# Designing a minibinder against C-type lectin domain family 4 member A

The starting design is a helical minibinder of 92 residues that rests its second and fourth helices against the target, C-type lectin domain family 4 member A.

Target sequence: MTSEVTYAEVRFKNEPQSLGTKSEPPAGKDWSCCPKNWTSFSSNCYFISTEQNIWDESEKRCSRMEAHLLVINTKDEQDIITRKLKLTSVYYVGLSDPEGKRHWQWVDQTPYNESATFWHRGEPNNPYERCVVLNVRSGEWGWNDVPCNDRHKSICKMMKIYL

Starting design: SIFDDYIRRARALARAEPPRSKRRNYYEILVAGIRRYMADEAAGKVPEEKLRAARARLMELMGKLFRDVGSMSEADVFEIADQADEAVSLLD

Co-folded model of the target and the binder:
Amino acid sequence: MTSEVTYAEVRFKNEPQSLGTKSEPPAGKDWSCCPKNWTSFSSNCYFISTEQNIWDESEKRCSRMEAHLLVINTKDEQDIITRKLKLTSVYYVGLSDPEGKRHWQWVDQTPYNESATFWHRGEPNNPYERCVVLNVRSGEWGWNDVPCNDRHKSICKMMKIYL
Amino acid sequence: SIFDDYIRRARALARAEPPRSKRRNYYEILVAGIRRYMADEAAGKVPEEKLRAARARLMELMGKLFRDVGSMSEADVFEIADQADEAVSLLD
């Protein structure tokens, strides 16, 4: 299956142009477009999935929406996204160690930067846990390694579509 | 405030649990949810109707927890923490 553009996204992009009349754009959002029910932050759109799937299926579902599992570049990005998450839930992100050698890899090939990681204290701690989730421990969001065949919610990320 | 008391008592419940246990984590999540409510109330930017609804729900959940905790399973404690988080998430 190829990726699908939601009807809401298509309707948003076509409506302003097809009318032939300029309207005042929404403040701070006139040059970018996110699908309906996605969260906007900076130059990206984020989708919080409530379906629980293994890591590979979660990534495939993001890809069908022309996105990828969340890649966390900054603490500010993580803080904004986790504010919208349920404290009791666990969410896959786009970080994995496919060879089991502690060579963590982001799905979009962003270099893994050890200075910009947000592991819970004592993590990663299990060589058989090769996928990464966001979860709460001691009242704080952070990263934890988990088996990739565990079922969890997930977060997708894509770049905004410039108009 | 009553929410400061809730936090103190929930932290005591957490300390009685083994480190890294799920039950301990659920109490700590509950504390985090109560603190989110208190921060939103103090900021004064949430409509009074929403604050009143969240306050009432948190008081109901905390009352149930402290009354019944001795007979609650781990799943019961999870449910309390989950419902408290849901009530506070509606403030956003």

On binder helix 4, Phe78, Asp82 and Asp85 meet the target loop Lys86–Thr88. On helix 2, Asn25 and Glu28 hydrogen bond to the backbone of target Val136 and Ser138, while Ile29 lies against target Leu87, Thr88 and Val136. All structures and binding effects here are computed, not measured in a laboratory.

Each round mutates the current lead, the best design so far. Mutations always refer to the binder.

## Round 1: D85S

Asp85 on helix 4 forms a salt bridge with target Lys86, touches Leu87 and hydrogen bonds to its backbone. What happens with a small, neutral serine?

Result: Predicted binding is improved, and D85S is carried forward. Serine gives up the salt bridge but keeps both interactions with Leu87. Binder Ala32 and Arg36 gain contact with target Gly139 and Arg83, so the smaller residue may let helix 2 settle differently.

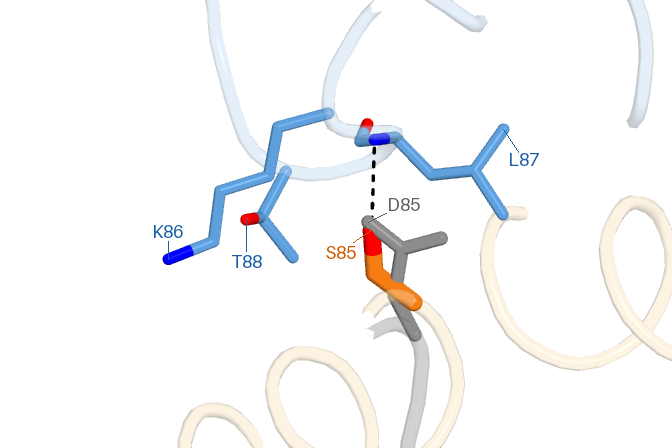
D85S beside target Lys86, Leu87 and Thr88, with the old side chain gray, the new one orange and target residues blue. Here and below, any dashes link polar atoms that lie close in one sampled model; only those that persist from model to model count as bonds in the text.

## Round 2: N25Q and D92S

Asn25 on helix 2 now only grazes target Val136 and Arg137, and the terminal Asp92 brushes target Arg83. How do glutamine and serine compare?

Result: The pair reduces predicted binding. Ser92 hydrogen bonds to the Arg83 backbone, but Gln25 has no lasting contact. Binder Glu28 loses its bond to target Ser138 and Ile29 leaves target Val136, losses that may outweigh the gain.

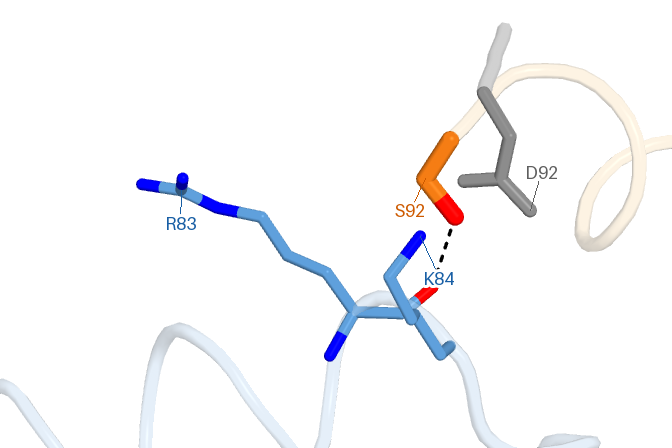
D92S with target Arg83 and Lys84.

## Round 3: E28R

Glu28 on helix 2 rests against target Ser138 and hydrogen bonds to its backbone. What does reversing the charge do?

Result: Predicted binding is sharply reduced, and no reliable binding pose emerges. Arginine cannot accept a hydrogen bond as glutamate does, and it may also be repelled by nearby target Arg137.

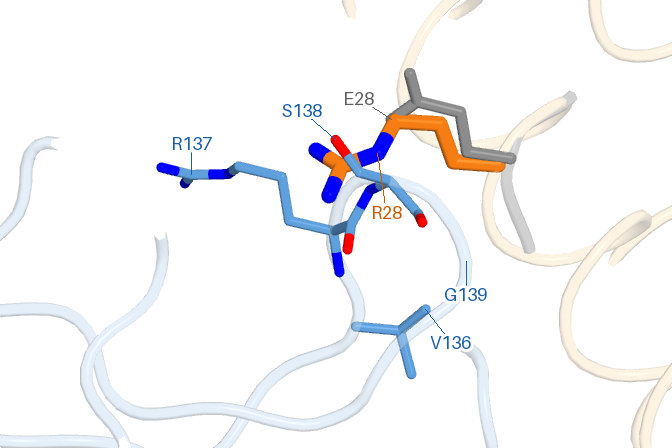
E28R laid onto the earlier design's pose, with target Val136 through Gly139.

## Round 4: D40E and L90E

Asp40 on helix 2 forms a salt bridge with target Arg83, while Leu90 on helix 4 has no regular partner on the target. How does glutamate fare at both?

Result: Predicted binding is reduced. Neither glutamate holds a target contact, and binder Glu28 loses its bond to target Ser138. The salt bridge disappears although the charge is kept, which suggests that length matters, but L90E may also contribute.

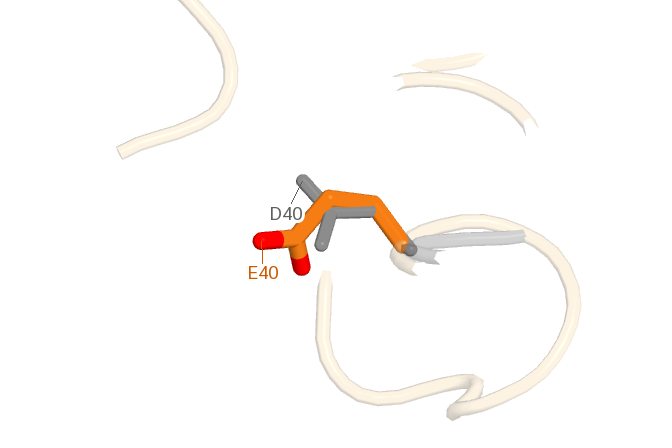
D40E, with the old binder laid onto the new pose and no target residue close enough to draw.

## Round 5: S85Y

Ser85 touches target Leu87 and bonds to its backbone. What if the hydroxyl comes on an aromatic ring?

Result: A large reduction in predicted binding follows, and the complex cannot be modelled with confidence. Tyrosine is probably too bulky for a position so near the target's backbone.

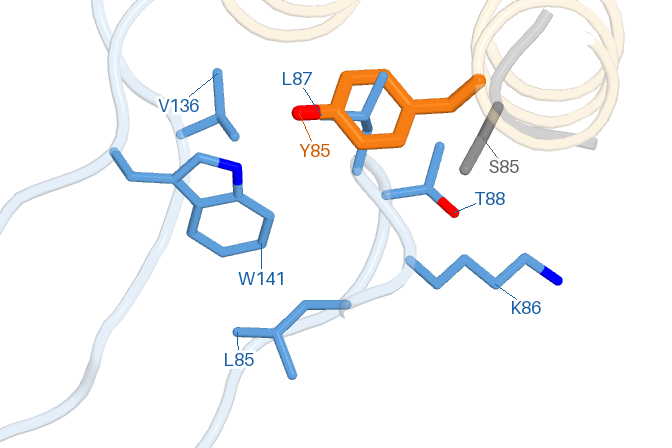
S85Y laid onto the earlier design's pose, with target Leu85 through Thr88, Val136 and Trp141.

## Round 6: R20K

Arg20, in a binder loop, forms a salt bridge with target Glu123 and lies near the like charge of target Arg137. Is lysine equivalent?

Result: With lysine, predicted binding is reduced. It merely brushes target Asn125, and the salt bridge is gone. Arginine's longer reach and broader charged group may suit this spot better.

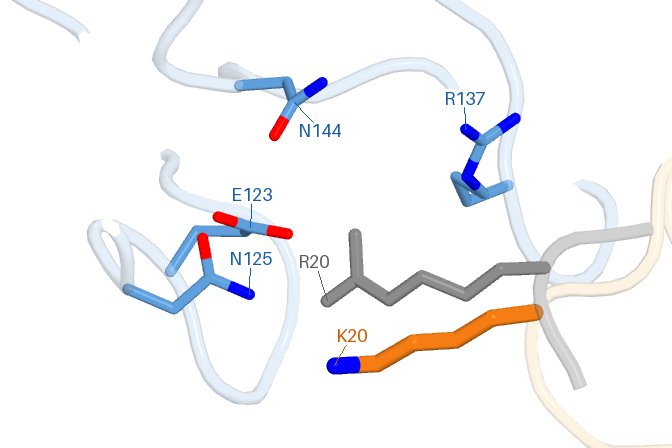
R20K with target Glu123, Asn125, Arg137 and Asn144.

## Round 7: F78K and S85D

Phe78 on helix 4 lies against target Thr88, and Ser85 bonds to the target Leu87 backbone. What comes of lysine at 78 with aspartate back at 85?

Result: Predicted binding is greatly reduced. Asp85 bonds to target Leu87 and Thr88, but Lys78 makes no lasting contact, and binder Asp82 loses its links to target Lys86 and Thr88. Round 1 already favored serine over aspartate, and losing the ring plausibly adds to the cost.

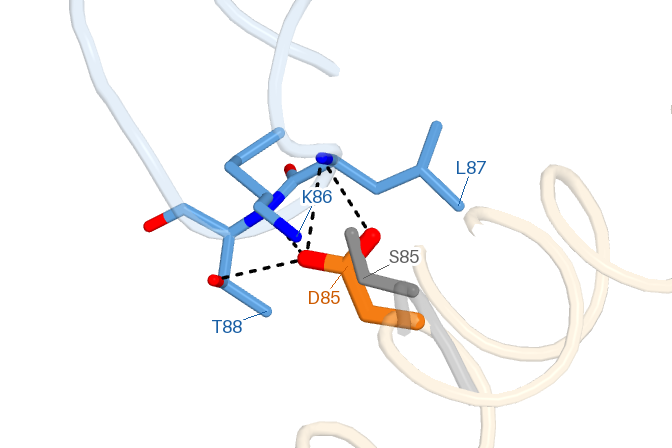
S85D with target Lys86, Leu87 and Thr88.

## Round 8: I34V and F78Y

Ile34 on helix 2 does not engage the target, whereas Phe78 meets target Thr88. What follows from trimming the first and adding a hydroxyl to the second?

Result: Predicted binding is improved, and both mutations join the current lead. Tyr78 keeps a ring against Thr88, Val34 stays off the interface, and binder Val31 now reaches target Gly139. The gain cannot be assigned to either mutation alone.

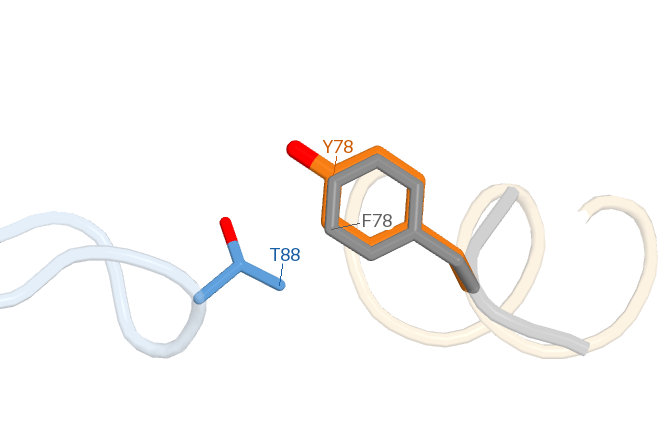
F78Y with target Thr88.

## Round 9: R20Q and A32F

Arg20 sits near the like charge of target Arg137, and Ala32 on helix 2 lies against target Gly139. How do a neutral amide and a large ring fare?

Result: Together they reduce predicted binding. Gln20 has no regular target contact. Phe32 touches target Leu87, Gly139, Glu140 and Trp141, but the pose shifts and binder Val31 leaves Gly139. The ring may be displacing the helix.

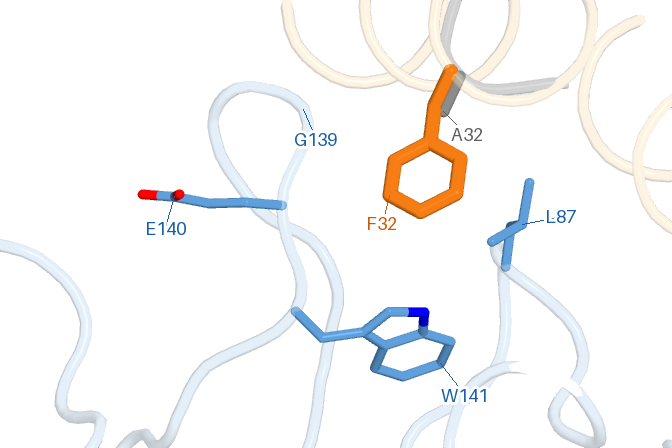
A32F, with the old binder laid onto the new pose, beside target Leu87, Gly139, Glu140 and Trp141.

## Round 10: A32L and E86Q

Ala32 meets target Gly139, and binder Glu86 on helix 4 only skims target Lys86. What do leucine and glutamine bring?

Result: Predicted binding is strongly reduced. Leu32 contacts target Leu87 and Val136 instead of Gly139, which binder Val31 also loses. Gln86 still skims the lysine. Crowding at 32 is a plausible cause, though the lost negative charge could matter too.

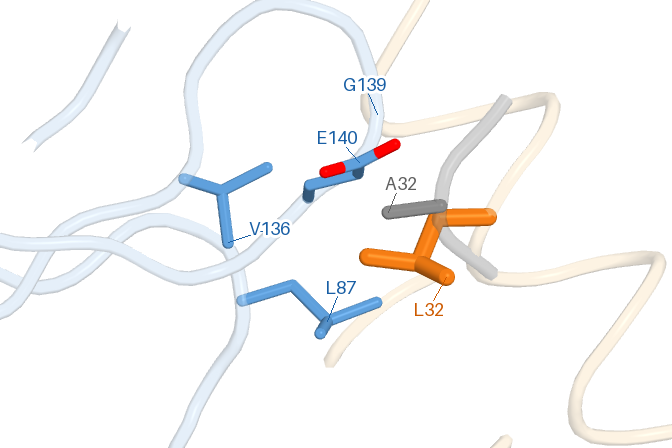
A32L with target Leu87, Val136, Gly139 and Glu140.

## Round 11: D4E and D92N

Asp4 on helix 1 is off the interface, and Asp92 lightly touches target Arg83 and Lys84. What do these conservative swaps do?

Result: Predicted binding is improved, and both are kept. Asn92 hydrogen bonds to the Arg83 backbone, Glu4 stays clear of the target, and binder Arg20 no longer sits near target Arg137. The new bond may help, but Ser92 made one too in round 2, so it guarantees no gain.

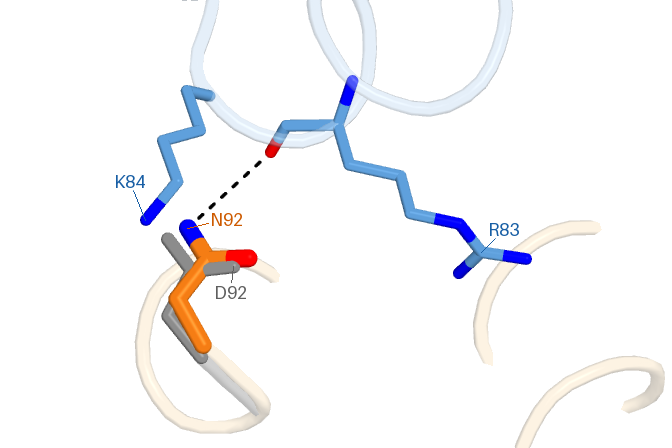
D92N with target Arg83 and Lys84.

## Round 12: D40Q

Asp40 pairs with target Arg83 in a salt bridge. How does an uncharged amide compare?

Result: This single mutation greatly reduces predicted binding. Gln40 finds no lasting partner, and binder Glu28, Val31 and Arg35 all lose their contacts with target Gly139. The salt bridge appears to hold helix 2 in position.

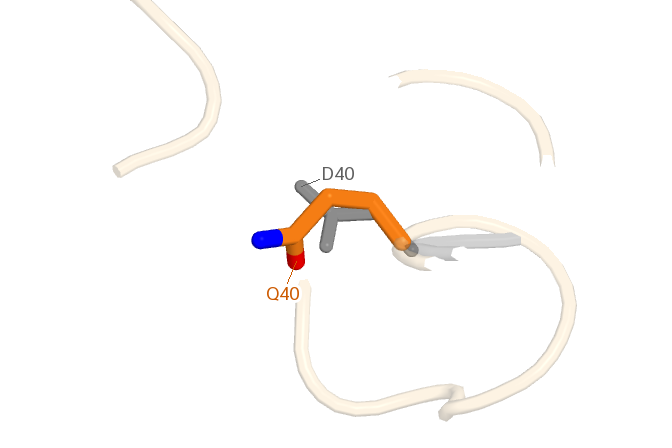
D40Q, with the old binder laid onto the new pose and no target residue near enough to show.

## Round 13: R36Q and D82A

Arg36 on helix 2 lies along target Arg83, despite their like charges, and bonds to its backbone. Asp82 on helix 4 forms a salt bridge with target Lys86 and a hydrogen bond with Thr88. What if both become neutral?

Result: Predicted binding is reduced. Gln36 only grazes target Arg83 and Leu87, and Ala82 scarcely reaches Thr88. Binder Glu86 takes up a salt bridge with target Lys86, apparently too little to compensate.

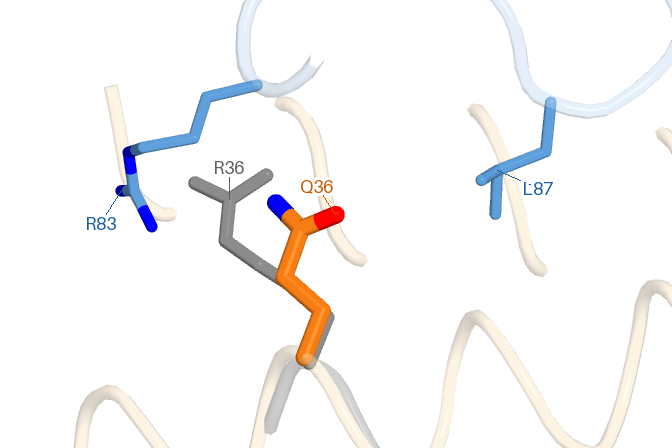
R36Q with target Arg83 and Leu87.

## Round 14: N25L and E28R

Asn25 brushes target Val136 and Arg137, while Glu28 touches target Ser138 and now bonds to the Gly139 backbone. How does arginine at 28 fare alongside leucine at 25?

Result: Predicted binding is much reduced, with no trustworthy pose. E28R alone did the same in round 3, so it is the likely cause, and little can be learned about leucine.

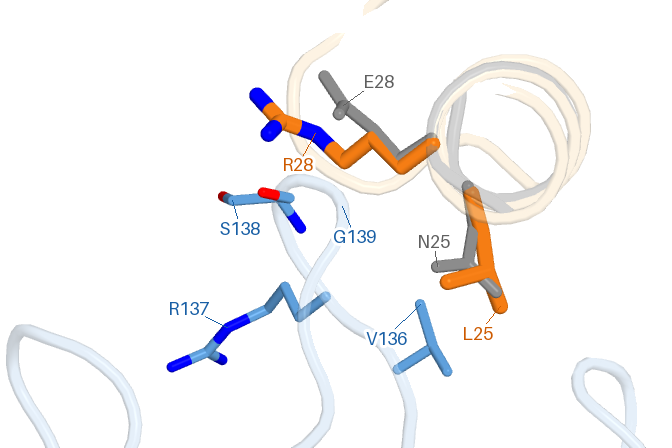
N25L and E28R laid onto the earlier design's pose, with target Val136 through Gly139.

## Round 15: R36M and D40K

Arg36 and Asp40 both hold target Arg83, by its backbone and side chain respectively. What happens with methionine and lysine?

Result: Predicted binding is steeply reduced. Met36 rests against target Leu87, and Lys40 has no stable contact. The same three contacts with target Gly139 vanish as in round 12, suggesting that losing Asp40 explains much of the effect.

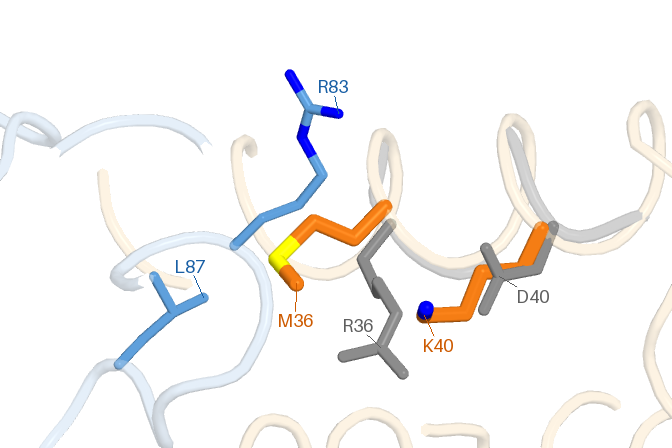
R36M and D40K, with the old binder laid onto the new pose, beside target Arg83 and Leu87.

## Round 16: A32V and G33I

On helix 2, Ala32 meets target Gly139 and Gly33 just reaches target Leu87. What do two branched, nonpolar side chains do here?

Result: They reduce predicted binding by a wide margin. Both touch Leu87, and Val32 still meets Gly139, but binder Glu28, Val31 and Arg35 lose that glycine. Added bulk probably moves the helix off the target loop.

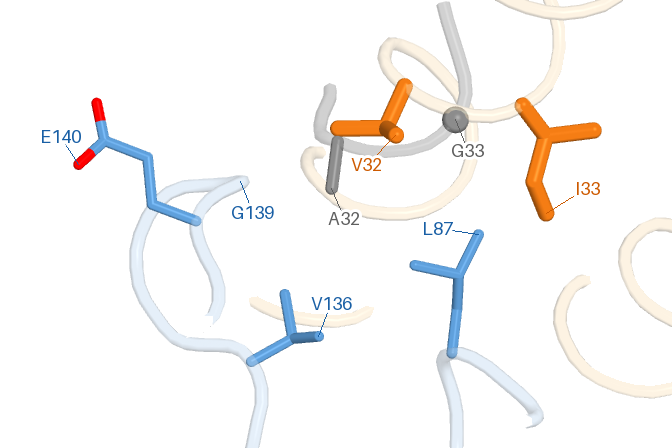
A32V and G33I with target Leu87, Val136, Gly139 and Glu140.

## Round 17: S21A and R24H

Neither Ser21, in a binder loop, nor Arg24 on helix 2 makes regular contact with the target. What is the effect of alanine and histidine?

Result: Predicted binding is improved, and both mutations enter the current lead. Neither new residue engages the target, although binder Val88 now touches target Leu87. The contacts do not clearly explain the gain.

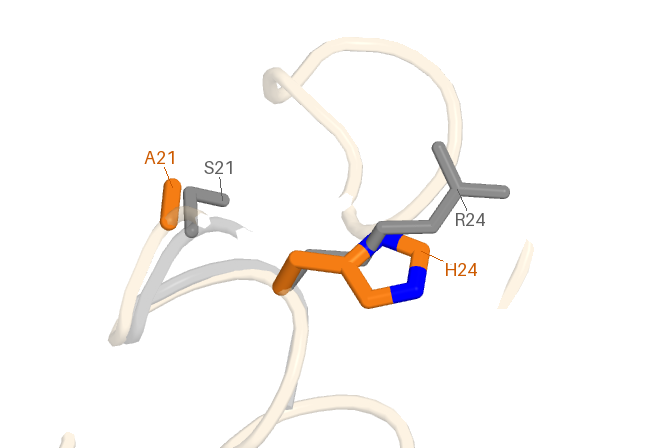
S21A and R24H, with no target residue close enough to draw.

## The best design

The round 17 design is best overall, carrying D4E, S21A, R24H, I34V, F78Y, D85S and D92N. Its interface is modelled with confidence, and its predicted binding is greatly improved over the start.

Final design: SIFEDYIRRARALARAEPPRAKRHNYYEILVAGVRRYMADEAAGKVPEEKLRAARARLMELMGKLFRDVGSMSEADVYEIADQASEAVSLLN

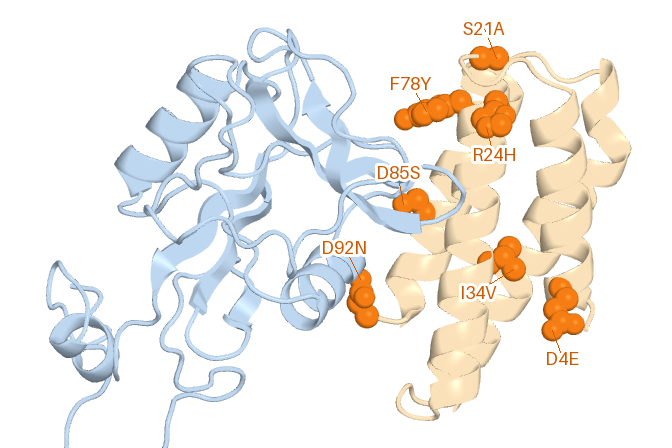
The final complex, with the target pale blue, the binder pale orange and side chains that differ from the start as orange spheres.

## What this target wants

The predictions favor a binder that holds two patches. At target Arg83–Thr88, they favor a short acid at binder position 40 for Arg83 and an acid at 82 for Lys86 and Thr88. Arg36 and Asn92 bond to the Arg83 backbone. A small hydrogen-bonding residue at 85 suits Leu87, and an aromatic ring at 78 suits Thr88, with binder Ile29 and Val88 adding nonpolar contact.

At target Val136–Gly139, they favor close contact with the backbone. Binder Glu28, Arg35 and Arg11 supply hydrogen bonds, while Val31 and the small Ala32 lie against Gly139.

The predictions argue against arginine at 28, tyrosine at 85, lysine at 20 and replacing Asp40. Bulk at 32 and 33 also looks unfavorable, though it is only tested in paired mutations. Extra contacts at one position are no sure gain when the surrounding ones are lost.